# Fitting a minibinder to a DUF6508 domain

A tryptophan sits among a proline, a phenylalanine and a pair of arginines at our site on the target, a DUF6508 domain-containing protein from Methanomicrobiaceae.

Here is the target: MTQMNSSSPLPLKQRLHVIAAFLPLFEHPGFTFGDWDEPEYVEPGVTTMPDFQFSGVAYAFIKTAYDHGWVCTDFNWPDWAHSPEAEGLRDDPEKMANATQEQLSRLLTVVIRQERFCEGALESAFESGLLTAICRRAVQLESVTDDGDV

And here is the starting 94-residue minibinder: SEARRRELRKELEEAYEDYKELLDKYAHKVELTPEMRQLMMDAINYKAAAQRYLDKENITEDDLELAQDAIWESQAAQNQLEKLWKKAMEEKNS

A model of the two together, with the target as the first chain:
């Protein structure tokens, strides 16, 4: 299920918090976003094909993004992804440092939705530092956001 | 819903028509770069993906969202392609 505003809006600070909370997990030295399953050889003639699996933290991140209104389906996200605004947010640290929650939400929407067409898009966004940068900005935004802001 | 499915089929048909018009206008008038060829492939592949979602017998709401996303992806590729082709035509005619 992917819905824009499928329930009443949560307070902005709480929505920022749930993404910000992933920063220490993403920065953990042993963290990986996904891995290949190895088939288990139980007996001769029984084998399974290896599958790519997201880590438990990666699944939680994706679910959190959907559950708390970070994935927005009410805009043409592929067109926006090619805009100067989106390119700047990805490539210019000063623009990321000033990103709004809406801009972070749009960035997450692009990668999470694109993953459904291109396996590995989320892993690539993690490896490039984009997901970690989004979480770091969410920490900063949370610290300056009033409890009642929406 | 079947109403949303029909609406998206109409959008997809329009996207095919727009792509044909774009090709007719530019494709034979410039040298195709690797980037242009990739965008042409992207536009075709995303339309095909949208068609596959819309043709599912037991289509879900998630499939309808993916079909919409695929149509948007195809349109984005076409917009980028048109931008590159307009620039190439301007450089050729300058």

That tryptophan is the target's Trp77, and the binder approaches it mainly with its third helix. All the structures and effects we discuss come from computation, with no experiment behind them. Each step modifies the best design so far, which we call the parent.

## p.Leu66Pro

We begin with p.Leu66Pro, which is computed to be strongly unfavorable. In the parent, Leu66 of the third helix rests against the target's Arg116 and Phe117. With proline, no reliable complex emerges, probably because it removes that packing and disrupts the helix's backbone hydrogen bonds.

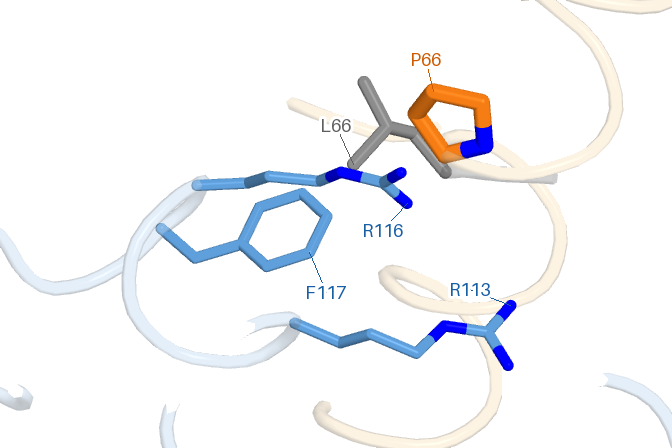
The p.Leu66Pro substitution near target Arg113, Arg116 and Phe117, with the old side chain gray, the new one orange and target residues blue. Throughout, dashed lines are the polar contacts of just the one model drawn; only those that persist from model to model count as bonds in the text.

## p.Gln80Tyr

With p.Gln80Tyr, the design is predicted to bind worse. Gln80, farther along the same helix, lies against the target's His82. The tyrosine variant's placement is uncertain, so we can only suspect that a rigid ring fits less easily than a flexible amide.

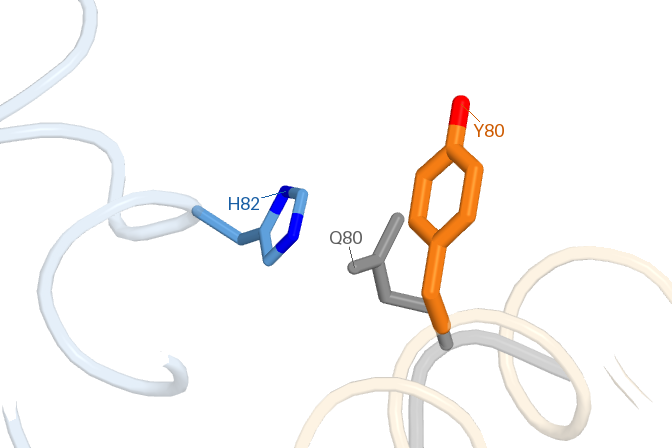
The p.Gln80Tyr substitution beside target His82.

## p.Glu65Tyr

The p.Glu65Tyr variant is a much poorer predicted binder. Glu65, on the third helix, forms a salt bridge with the target's Arg113. Tyrosine removes the charge and adds bulk, but without a dependable model of the complex we cannot separate those effects.

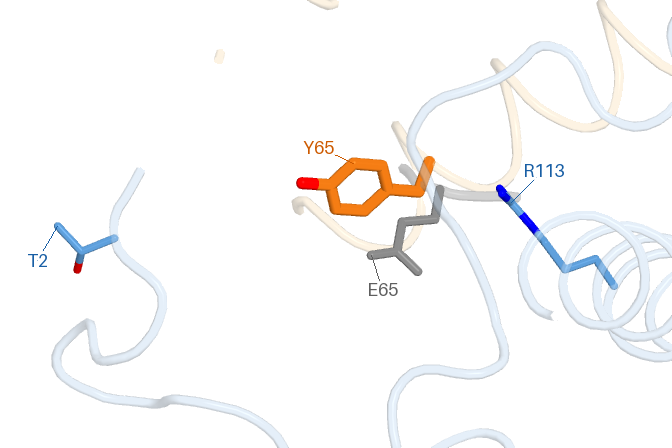
The p.Glu65Tyr substitution with target Thr2 and Arg113.

## p.Glu11Met and p.Asn79His

Together, p.Glu11Met and p.Asn79His are computed to be favorable, and both enter the parent. Position 11, in the first helix, has no lasting target contact with either residue. On the third helix, the binder's Asn79 only grazes the target's Asp79, whereas histidine hydrogen-bonds to it. That bond is a plausible explanation, although neither substitution is tested alone.

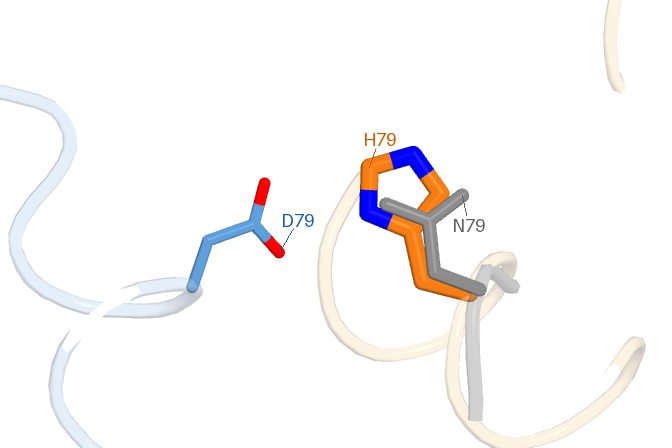
The p.Asn79His substitution beside target Asp79.

## p.Glu65Asp and p.Glu73Pro

Combining p.Glu65Asp with p.Glu73Pro gives a far poorer predicted binder, with no trustworthy docking arrangement. The parent's Glu65 pairs with the target's Arg113, while its Glu73 lies on target Trp77 and Pro78 and hydrogen-bonds to Gln114. Aspartate shortens the acid's reach, and proline may distort the third helix. Either could contribute.

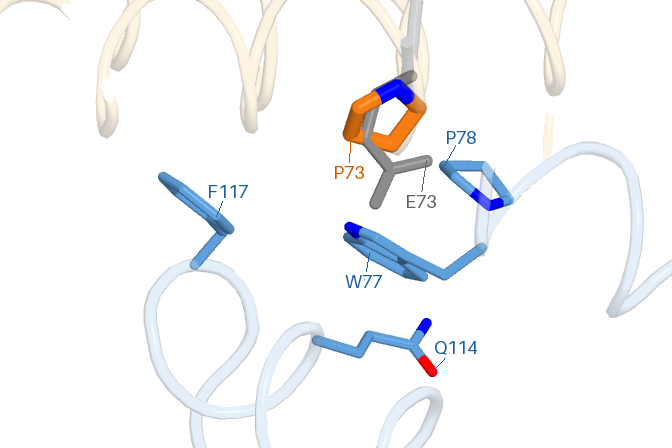
The p.Glu73Pro substitution among target Trp77, Pro78, Gln114 and Phe117.

## p.Ala76Phe

Next comes p.Ala76Phe, and the design is predicted to bind much worse. Ala76, on the third helix, nestles against the target's Pro78 and Asp79. The variant finds no convincing position, which suggests there is too little room for a ring.

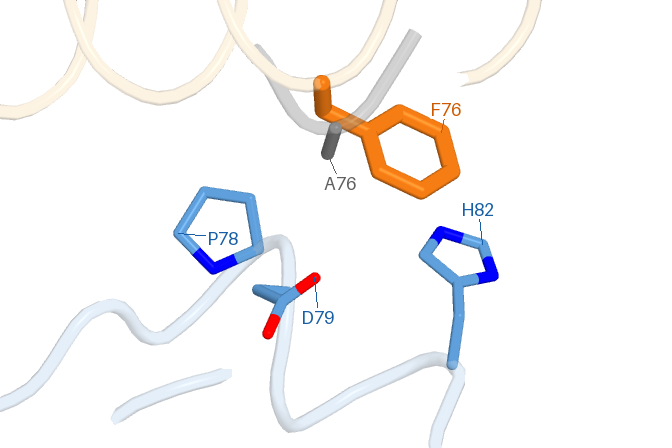
The p.Ala76Phe substitution near target Pro78, Asp79 and His82.

## p.Asp69Met

The substitution p.Asp69Met is computed to be highly unfavorable. From the third helix, Asp69 hydrogen-bonds to the target's Trp77, forms a salt bridge with Arg113, and touches both Trp77 and Phe117. Methionine cannot reproduce that charged network, a likely reason the complex is no longer modelled reliably.

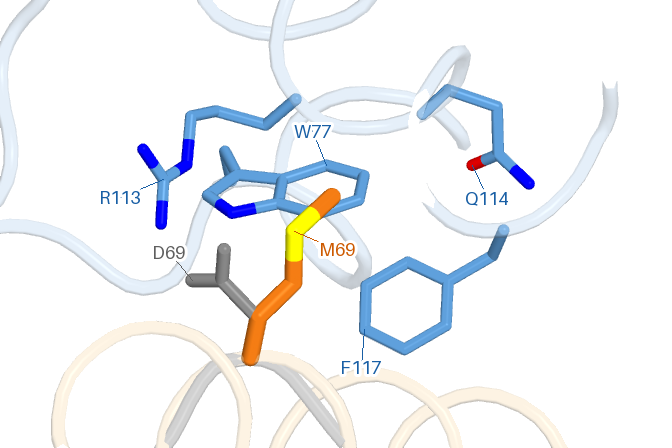
The p.Asp69Met variant laid onto the parent's pose, with target Trp77, Arg113, Gln114 and Phe117.

## p.Ala76Lys

With p.Ala76Lys we get a much poorer predicted binder. Lysine might in principle pair with the target's Asp79, which alanine touches along with Pro78, yet no clear binding mode appears. As with phenylalanine, size seems to be the obstacle.

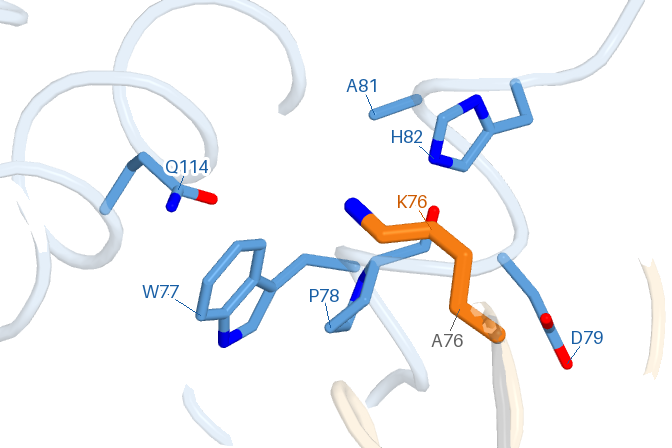
The p.Ala76Lys variant laid onto the parent's pose, with target Trp77, Pro78, Asp79, Ala81, His82 and Gln114.

## p.Glu73Leu

The p.Glu73Leu variant is predicted to bind far better and becomes the parent. Leucine keeps glutamate's contacts with target Trp77 and Pro78, gives up the hydrogen bond to Gln114, and reaches Phe117. A nonpolar side chain presumably suits these three rings better than a partly buried charge. The salt bridge from binder Glu65 to target Arg113 also disappears, so it looks dispensable.

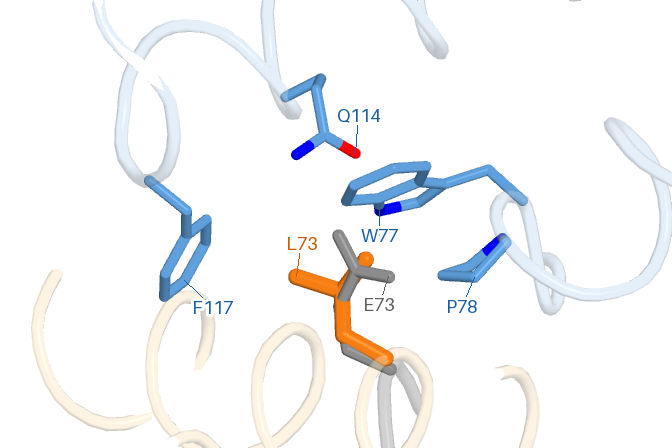
The p.Glu73Leu substitution among target Trp77, Pro78, Gln114 and Phe117.

## p.Ala76Ser

Predicted binding is essentially unchanged by p.Ala76Ser, so alanine stays. In this parent, Ala76 touches only the target's Pro78. Serine keeps that contact and also touches and hydrogen-bonds to Asp79. Its small size apparently fits, though the new bond may merely repay the cost of displacing water.

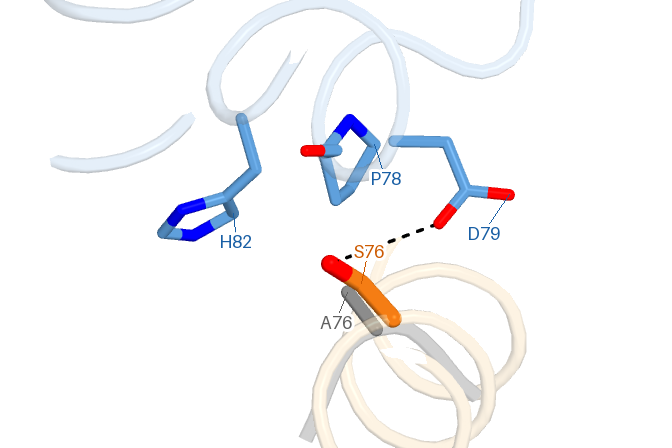
The p.Ala76Ser substitution near target Pro78, Asp79 and His82.

## p.Leu66Asp and p.Asp69Trp

The pair p.Leu66Asp and p.Asp69Trp is computed to be very unfavorable, and its placement is unresolved. A charge replaces the leucine lying on target Arg116 and Phe117, while a large ring replaces the acid that links target Trp77 and Arg113. Both look disruptive, and we cannot apportion the loss.

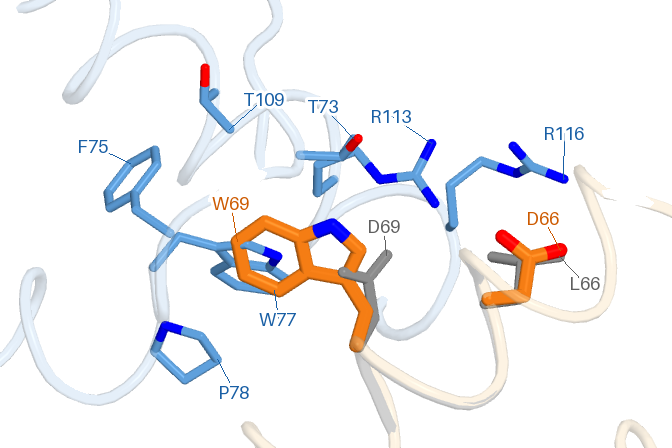
The p.Leu66Asp and p.Asp69Trp variant laid onto the parent's pose, with target Thr73, Phe75, Trp77, Pro78, Thr109, Arg113 and Arg116.

## p.Asp69Gly

After p.Asp69Gly, the design is predicted to bind far worse. Glycine loses aspartate's hydrogen bond and salt bridge, and only brushes target Trp77 and Phe117. The binder's Tyr46 and Ala70 lose contact with Phe117 too. Glu65 regains its bridge to target Arg113, evidently without making up the difference. Asp69 thus seems to seat the surrounding interface, though glycine may also loosen the helix.

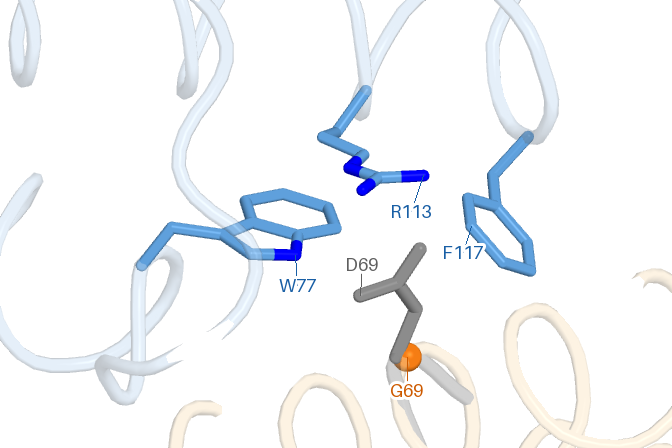
The p.Asp69Gly substitution near target Trp77, Arg113 and Phe117.

## p.Leu73Val

The p.Leu73Val variant is a far poorer predicted binder. Valine still touches target Trp77 and Pro78 but falls short of Phe117, even as binder Glu65 pairs with target Arg113 again. Being nonpolar is apparently insufficient: reach probably matters, and valine is also less comfortable in a helix.

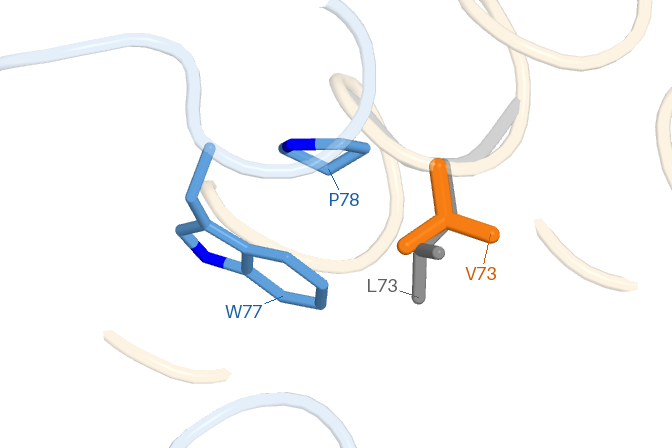
The p.Leu73Val substitution with target Trp77 and Pro78, the parent laid onto the new pose.

## p.Tyr16Arg

With p.Tyr16Arg we have a better predicted binder, and arginine is carried forward. Position 16 lies in the first helix, and neither residue holds a steady contact with the target. The contacts therefore leave this gain unexplained.

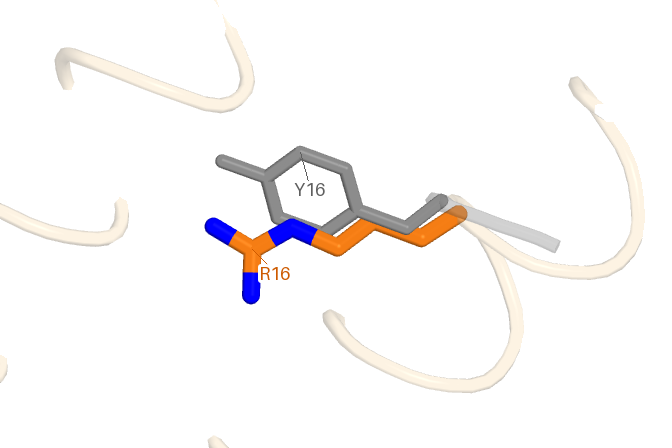
The p.Tyr16Arg substitution, with no target residue close enough to draw.

## p.Tyr53Leu

The substitution p.Tyr53Leu is computed to be about neutral, and the parent keeps tyrosine. From the second helix, Tyr53 just skims the target's Phe117, while leucine makes no persistent contact. So marginal a touch seems to contribute little.

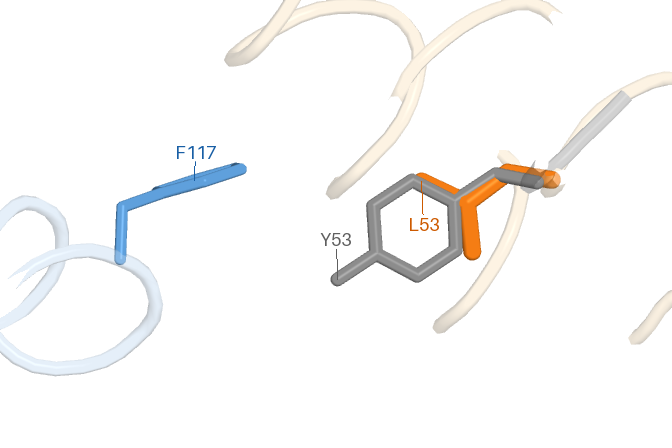
The p.Tyr53Leu substitution near target Phe117.

## p.Gln68Thr

With p.Gln68Thr, the design is predicted to bind about as well as the parent, which is retained. Gln68, on the third helix, hydrogen-bonds to the backbone of the target's loop residue Thr73. The shorter threonine loses that contact, suggesting the bond adds little.

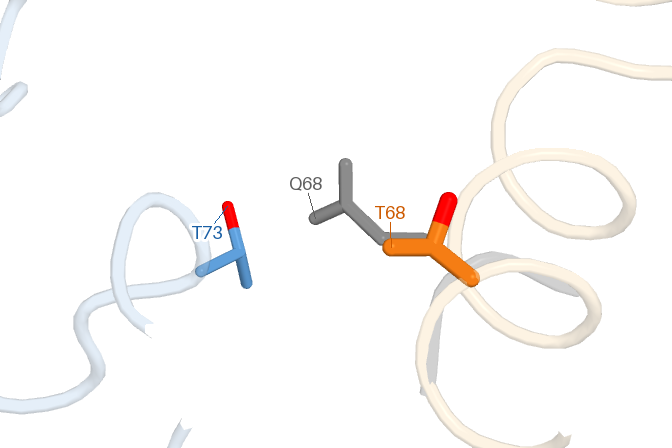
The p.Gln68Thr substitution near target Thr73.

## What this target wants

The best design carries p.Glu11Met, p.Tyr16Arg, p.Glu73Leu and p.Asn79His. It has a confidently modelled interface and is predicted to bind far better than the starting design.

Its sequence is: SEARRRELRKMLEEAREDYKELLDKYAHKVELTPEMRQLMMDAINYKAAAQRYLDKENITEDDLELAQDAIWLSQAAQHQLEKLWKKAMEEKNS

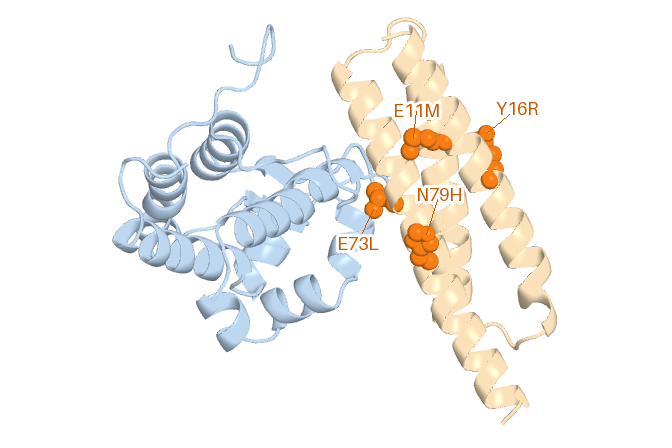
The final complex, with the target pale blue, the binder pale orange and side chains that differ from the start as orange spheres.

The predictions favor an intact third helix presenting two key residues: Asp69, to link the target's Trp77 and Arg113, and Leu73, to span its Trp77, Pro78 and Phe117. Around them, binder Leu66 covers target Arg116 and Phe117, and position 76 stays small, as alanine or serine. At the edge, they favor glutamine over tyrosine at binder position 80 and, tentatively, histidine at 79 facing the target's Asp79.

Other binder contacts persist but go untested: Tyr46 and Ala70 on target Phe117, Asp62 with Arg116, and Trp72 along target Phe75 to Pro78.

On the binder, the predictions argue against proline in the contact helix, bulk at 65 or 76, replacing Asp69, and shortening Leu73. An extra hydrogen bond or salt bridge does not guarantee a gain, and the largest computed improvement here trades both for a leucine that fits among the target's rings.